# Editing a nanobody against the DNA-binding protein HRm

The surface covered by the binder lay near the N-terminus of HRm, a DNA-binding protein from Methylobacteriaceae. It comprised one face of a helix, a short loop and the start of the next helix, with aliphatic side chains set among acidic ones.

Target sequence: MTLVELELVLADRLGLDAQETSRVVRGALALVAERLATGEDVKLQGFGRFSASERPARRRKDPRDGRDLDVPARRAAVFRPSRLLRERLNKPEGR

Starting binder, a 113-residue nanobody: QVQLVESGGGLVQPGRSLRLSCAASGYTVSSNAMAWYRQAPGKQRELVASITRNGSTLYADSVKGRFTISRDNGKNTVYLQMNSLKPEDTAVYYCNVFLKGYWGQGTQVTVSS

Folding the sequences together gives this model.
Amino acid sequence: MTLVELELVLADRLGLDAQETSRVVRGALALVAERLATGEDVKLQGFGRFSASERPARRRKDPRDGRDLDVPARRAAVFRPSRLLRERLNKPEGR
Amino acid sequence: QVQLVESGGGLVQPGRSLRLSCAASGYTVSSNAMAWYRQAPGKQRELVASITRNGSTLYADSVKGRFTISRDNGKNTVYLQMNSLKPEDTAVYYCNVFLKGYWGQGTQVTVSS
């Protein structure tokens, strides 16, 4: 499912204007990205928590020839699902 | 039995217009969101234009301002008006009942000098 398809589903299900729905969805995603870029978490109750994690610089071995490699520090986005979401993902299909 | 029949494709010069039609039978086009997809050779199929049950529309960025989706409930038909056509618009265009798995056979649009 692409972003445009998600927006279409939401607008159609909720009986909303599709262009306004798109603006709201993209605005929400942009706000999440902005908060993560400043090092702040975004906690969505019932869904999960987004955070930014810094991965420190480290040295490791090249598996091909065994020489040392420097892996630079980097930032990564991390998502931790809520209990409700984890239970939904592991619930048996079909009732 | 649901059938979607696309028509109106063809070979046109850049800057020209085409109007695609999607005639539905066995399904009411106003009962679900309707979409036009396109697939160019060697590319994945992409959503181009859509219309919700309430008549609001969404477009891919590549076609905004040039393409217009519309629906005629009396004729049970969905249209795609394609203006200012570019070679990049060359593809097979498919009508689709969104997320219901009903597809037409497609109509070829070729934009070439």

Numbering ran sequentially along each chain and followed no antibody scheme. All structures and outcomes were computed, with each edit's effect inferred from a predicted complex and nothing measured.

At the start, the binder's A33, T52 and R53 surrounded the target's D12, while S50, L58 and F98 touched the target's L8. The binder's N54 and S56 reached the loop and second helix, and framework residues Y37 and L47 met the target's E5.

## Step 1: N54Q and F98R

According to the prediction, N54Q and F98R together made the binder far worse at holding the target. In CDR2, N54 had hydrogen-bonded to the backbone of the target's G15, and in CDR3, F98 had rested on the target's E5, L8 and V9. The variant had no reliable pose, and the effects of the longer amide and the new charge could not be separated here. Neither edit was kept.

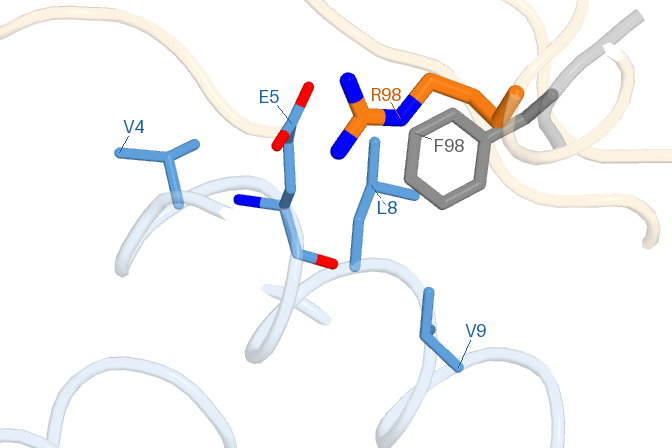
F98R beside the target's V4, E5, L8 and V9, with the old side chain gray, the new one orange and target residues blue. The close-ups each come from a single predicted structure, whose polar contacts are dashed; some don't hold up in repeat predictions, and the text doesn't count them.

## Step 2: L58W

L58W improved predicted affinity for the target. This CDR2 leucine had touched the target's E7, L8 and A18, whereas tryptophan lay against V4 and L8, a nonpolar patch that plausibly suited its broad ring. Hydrogen bonds appeared from the binder's A33, S56 and T57 to the target's D12, D17 and Q19, respectively. Some contacts went, including the binder's S50 on L8 and R53's bond to the D12 backbone. The variant became the running best.

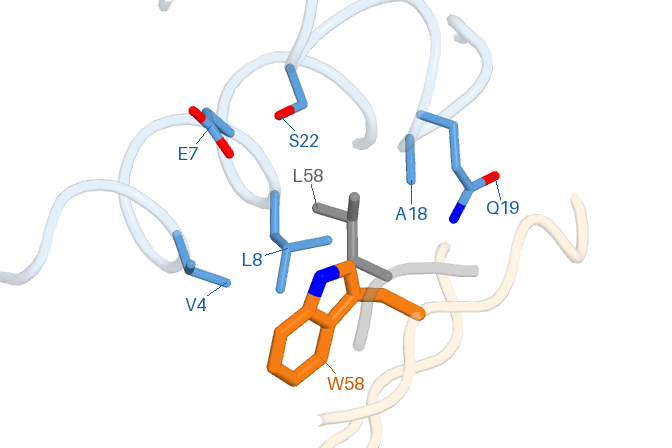
L58W with the target's V4, E7, L8, A18 and Q19.

## Step 3: T52D

With T52D, the binder's affinity was expected to fall sharply. T52, in CDR2, had sat against the target's D12, and no dependable arrangement emerged with aspartate there. Repulsion between neighboring carboxylates was a likely cause. Threonine stayed.

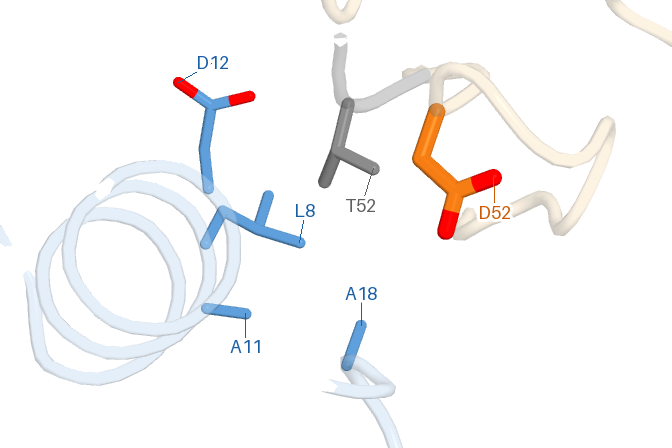
T52D near the target's L8, A11, D12 and A18.

## Step 4: T52Y

In the model, T52Y rendered the binder much less sticky toward the target. Threonine's contact with the target's D12 gave way to a complex too uncertain to interpret. A large, rigid ring may not have fitted so close to the helix. The edit was dropped.

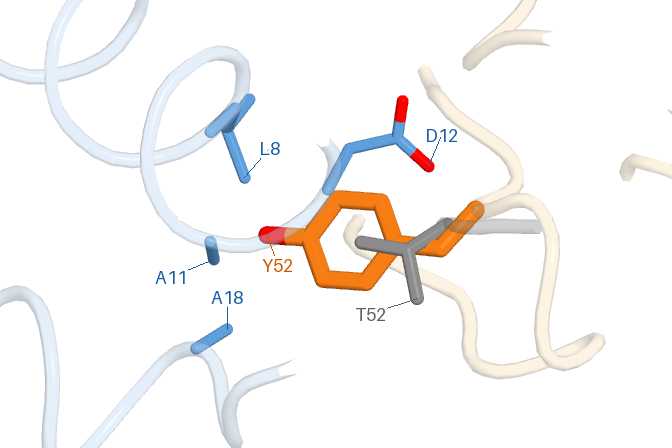
T52Y alongside the target's L8, A11, D12 and A18.

## Step 5: A33T

Computationally, the binder carrying A33T bound very unfavorably compared with the running best. This CDR1 alanine had nestled against the target's D12 and hydrogen-bonded to it through its own backbone. The threonine variant could not be placed with confidence, suggesting little room for a branched side chain. Alanine was retained.

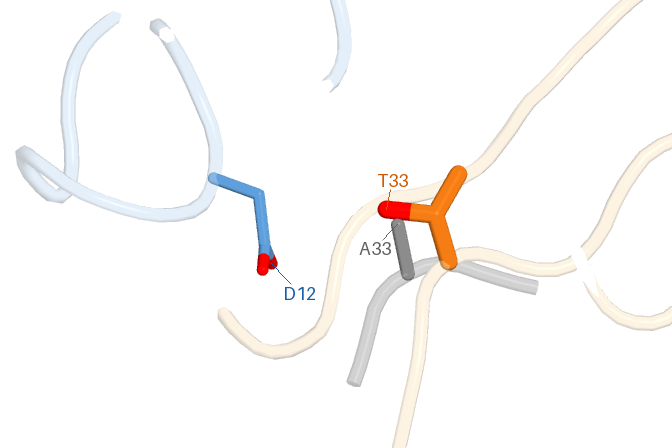
A33T next to the target's D12.

## Step 6: T52S

The prediction had T52S making the binder worse at holding the target. Serine still touched the target's D12, but the binder's A33 lost its hydrogen bond to D12, and S56 lost its bonds to the target's D17 and A18. Threonine's methyl group may have helped seat CDR2. The running best was unchanged.

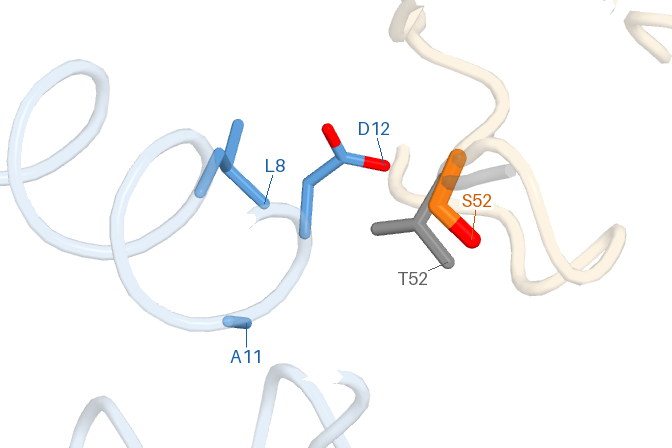
T52S with the target's L8, A11 and D12.

## Step 7: F98R

F98R on its own greatly weakened predicted affinity. Phenylalanine had covered the target's E5, L8 and V9, and arginine yielded no trustworthy pose. Although E5 offered an opposite charge, the site apparently needed nonpolar cover for L8 and V9. This edit alone could have accounted for step 1, leaving N54Q unresolved. It was not kept.

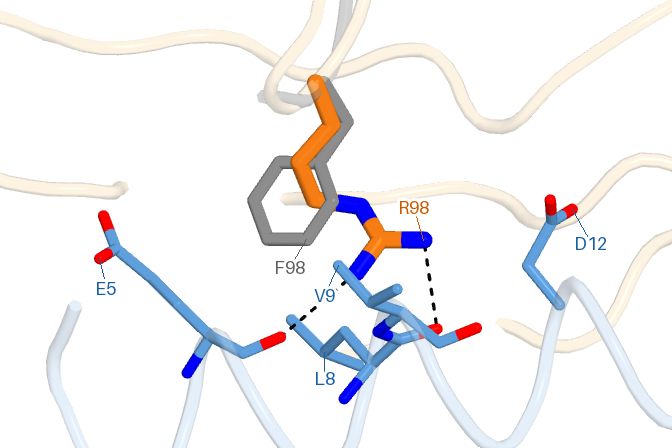
F98R near the target's E5, L8, V9 and D12.

## Step 8: T52K

Were the binder to carry T52K, its computed affinity would drop steeply. Lysine might have paired with the target's D12, which threonine had touched, but no convincing complex formed. With aspartate also disfavored, the position seemed to tolerate neither charge, perhaps because the target's L8 and A11 lay close by. Threonine again stayed.

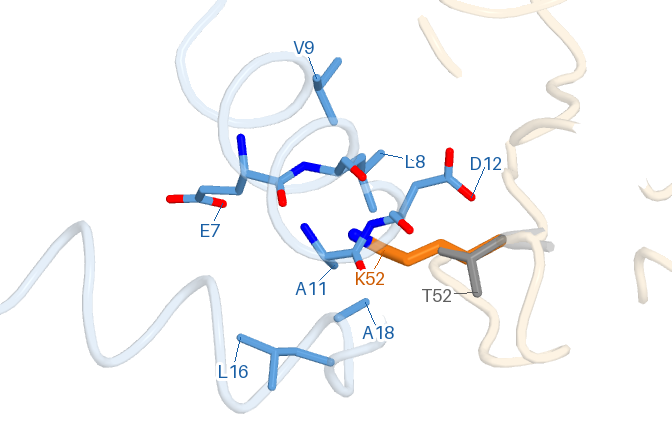
T52K laid onto the earlier design's pose, among the target's L8, A11, D12, L16 and A18.

## Step 9: G101D

As modelled, G101D left the binder about as sticky as before. Neither glycine nor aspartate at this CDR3 position made lasting contact with the target, so the added charge probably had little to act on. The edit was not carried forward.

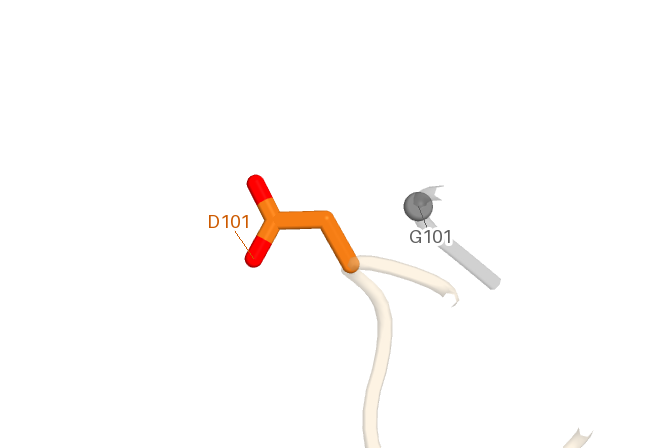
G101D, with no target residue close enough to be drawn.

## Step 10: T52L

Computationally, the binder with T52L bound favorably compared with the running best. Where threonine had touched only the target's D12, leucine reached L8 and A11 too. The binder's R53 regained its hydrogen bond to the D12 backbone and N54 added one to the target's L16 backbone, though A33 lost its bond to D12.

Leucine seemed to supply what the earlier replacements lacked: more nonpolar reach than serine, no charge, and less rigid bulk than tyrosine. It joined W58 in the running best.

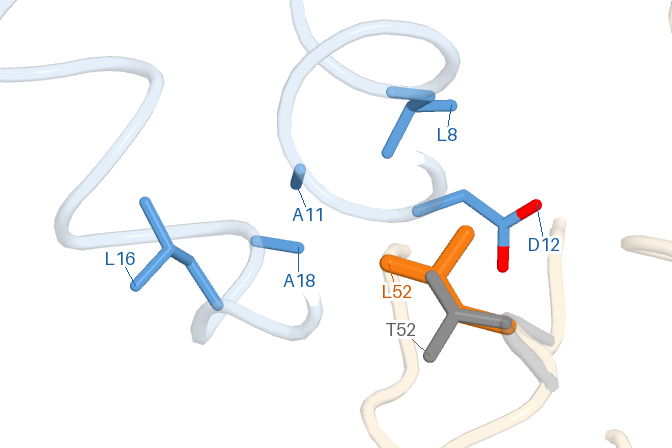
T52L among the target's L8, A11, D12, L16 and A18.

## Step 11: R53H and S56L

According to the prediction, R53H with S56L left the binder far worse at holding the target. Both sat in CDR2, where R53 had engaged the target's D12 through a salt bridge, hydrogen bonds and packing, and S56 had bonded to the target's D17 and the A18 backbone. No reliable pose remained. Histidine is shorter and mostly neutral, and leucine has no hydroxyl, so either could have been responsible. Both were discarded.

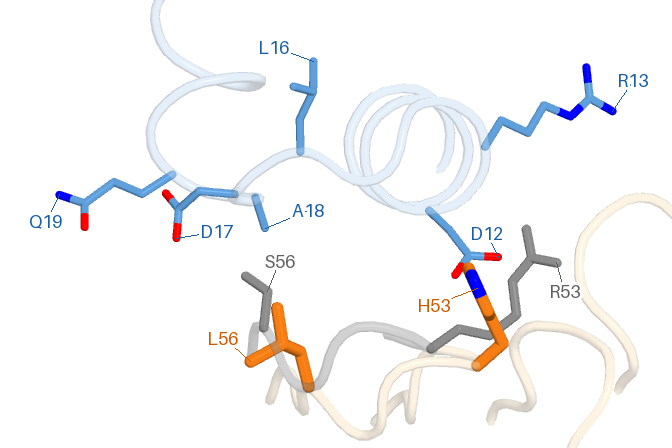
R53H and S56L with the target's D12, R13, L16, D17, A18 and Q19.

## Step 12: S31T

S31T left predicted affinity essentially as it was. This CDR1 position had no persistent contact with the target as either serine or threonine, which was consistent with an extra methyl mattering little. Serine was retained.

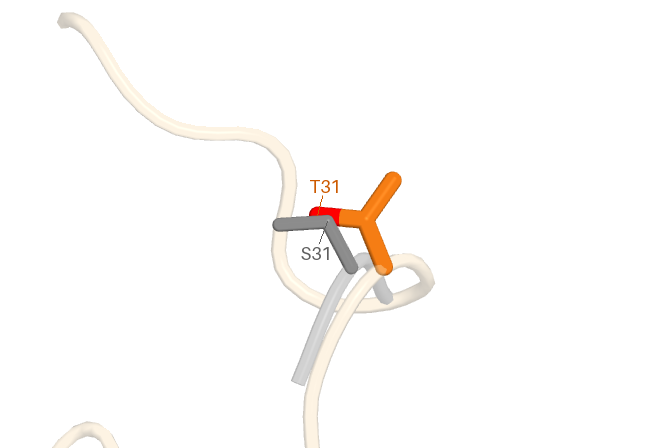
S31T, with no target residue near enough to show.

## Step 13: W58L

With the reversion W58L, affinity was expected to fall. Tryptophan had covered the target's V4 and L8. Leucine touched these plus A18 and Q19, and the binder's L47 and S50 picked up contacts with V4 and L8, respectively. However, the binder's T57 lost its backbone hydrogen bond to Q19. That bond had arrived with tryptophan in step 2, suggesting that the ring helped position its neighbor, and that touching more residues did not compensate. W58 stayed.

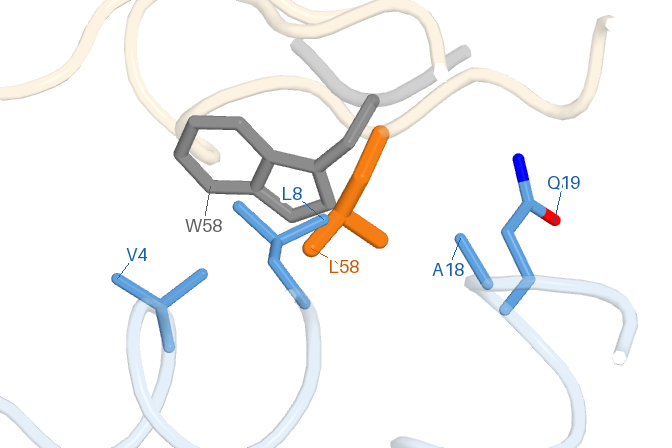
W58L beside the target's V4, L8, A18 and Q19.

## Step 14: S50Y and L52I

In the model, S50Y and L52I together made the binder less sticky toward the target. In CDR2, S50 had only grazed the target's L8, whereas tyrosine pressed on L8 and A18. Isoleucine kept leucine's contacts with the target's L8, A11 and D12. The binder's L47 gained the target's V4, but W58 lost L8. Tyrosine may have crowded the tryptophan, although isoleucine's different branching could also have mattered. Neither was kept.

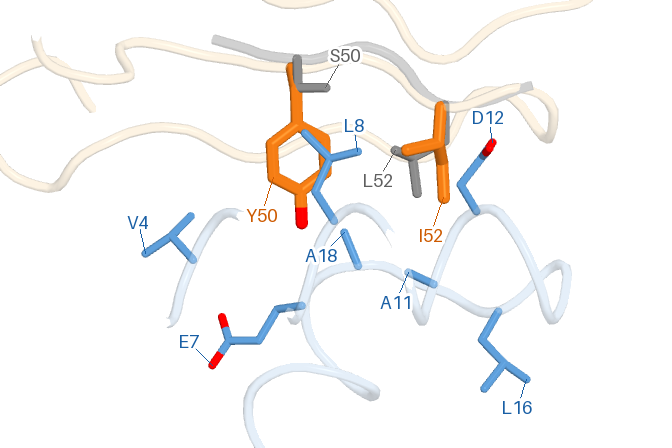
S50Y and L52I with the target's V4, E7, L8, A11, D12 and A18.

## Step 15: V29I and L99M

Computationally, the binder carrying V29I and L99M compared favorably with the running best. Position 29, in CDR1, made no stable target contact before or after. In CDR3, L99 had touched the target's V9, and methionine extended to E5 as well, while the binder's A33 recovered its backbone bond to the target's D12. Methionine's flexible chain may have followed the helix more closely, but an indirect effect of I29 could not be excluded. Both edits entered the running best.

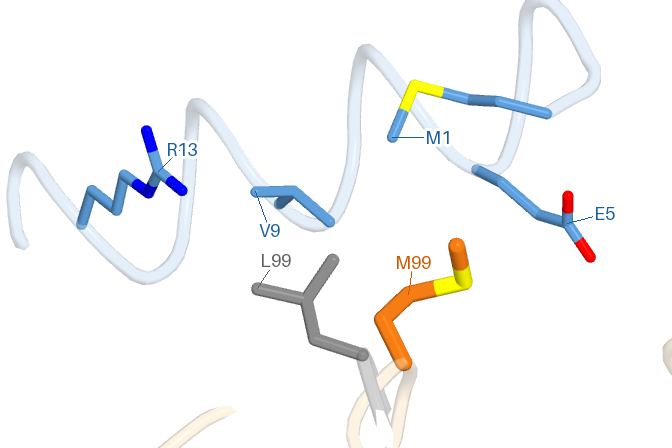
L99M near the target's M1, E5, V9 and R13.

## Step 16: A33L and T57A

The prediction had A33L and T57A making the binder worse at holding the target. In CDR1, leucine reached the target's L8 and V9 as well as D12, but lacked alanine's backbone hydrogen bond to D12. The binder's M99 also lost the target's E5. In CDR2, A57 preserved threonine's backbone bond to the target's Q19. Together with step 5, this pointed toward crowding at position 33, without clearing T57A. Both edits were dropped.

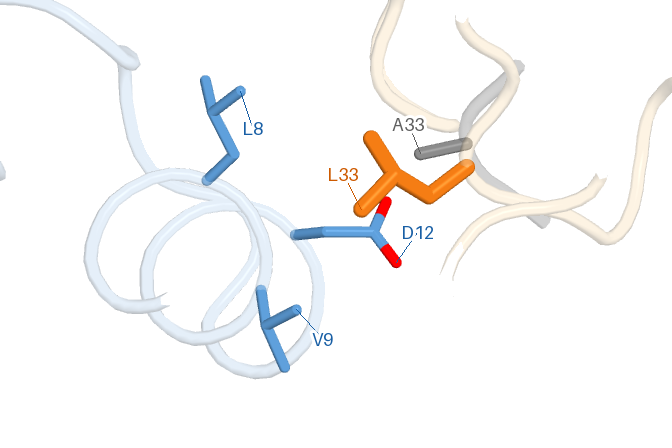
A33L against the target's L8, V9 and D12.

## Step 17: S56A

S56A severely weakened predicted affinity. This CDR2 serine had hydrogen-bonded to the target's D17 and the A18 backbone, whereas alanine held no consistent contact. The binder's N54 also lost its bonds to the target's G15 and L16, and L52 lost A11, with only a packing contact gained between the binder's Y37 and the target's E5. One hydroxyl thus appeared to anchor much of CDR2. Serine was retained.

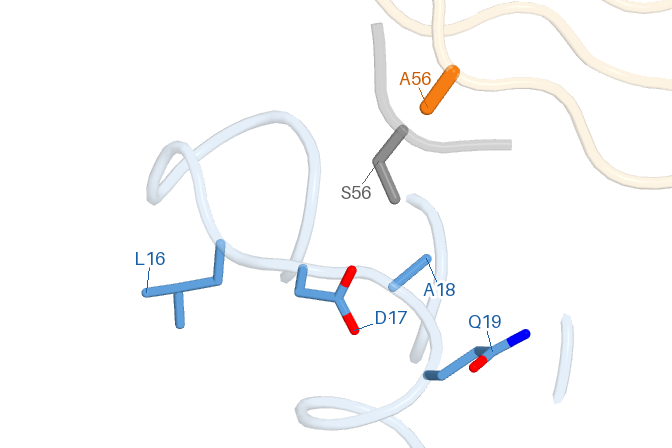
S56A with the target's L16, D17, A18 and Q19.

## The resulting design

The best design overall carried V29I, T52L, L58W and L99M. It was predicted to bind far better than the starting nanobody, with moderate confidence in the modelled interface.

Final sequence: QVQLVESGGGLVQPGRSLRLSCAASGYTISSNAMAWYRQAPGKQRELVASILRNGSTWYADSVKGRFTISRDNGKNTVYLQMNSLKPEDTAVYYCNVFMKGYWGQGTQVTVSS

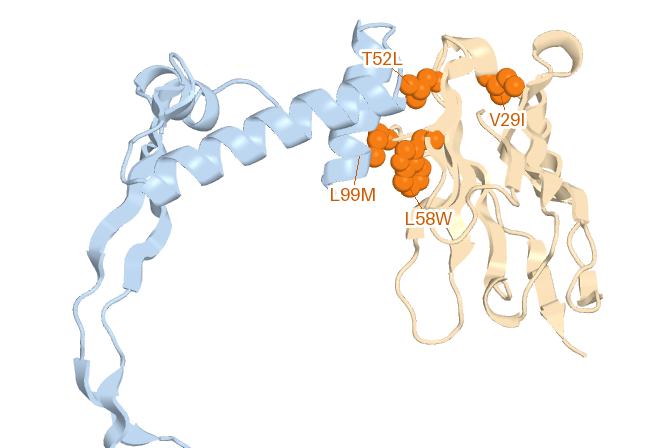
The whole final complex, with the target pale blue, the binder pale orange and side chains that differ from the start as orange spheres.

## What the target wanted from a binder

The predictions favored nonpolar cover along the target's first helix: the binder's W58 over V4 and L8, L52 across L8, A11, D12 and A18, and F98 over E5, L8 and V9. The binder's M99 extended that cover, though its benefit was seen only together with I29.

They also favored keeping the polar contacts around this patch. The clearest case was the hydroxyl of the binder's S56, bonded to the target's D17 and A18. The best design also paired the target's D12 with the binder's R53 and a small A33, the target's G15 and L16 backbone with N54, Q19 with the T57 backbone, and E5 with Y37. Of these binder residues, only A33 was edited alone.

The predictions disfavored arginine at binder position 98, a charge, tyrosine or serine at 52, a return to leucine at 58, and removal of the hydroxyl at 56. Larger side chains at 33, and more tentatively at 50, also fared poorly. Neither nearby acidic residues nor extra contacts were enough to justify an edit: the favored side chains fitted the helix's nonpolar face while leaving CDR2 bonded to the target's loop.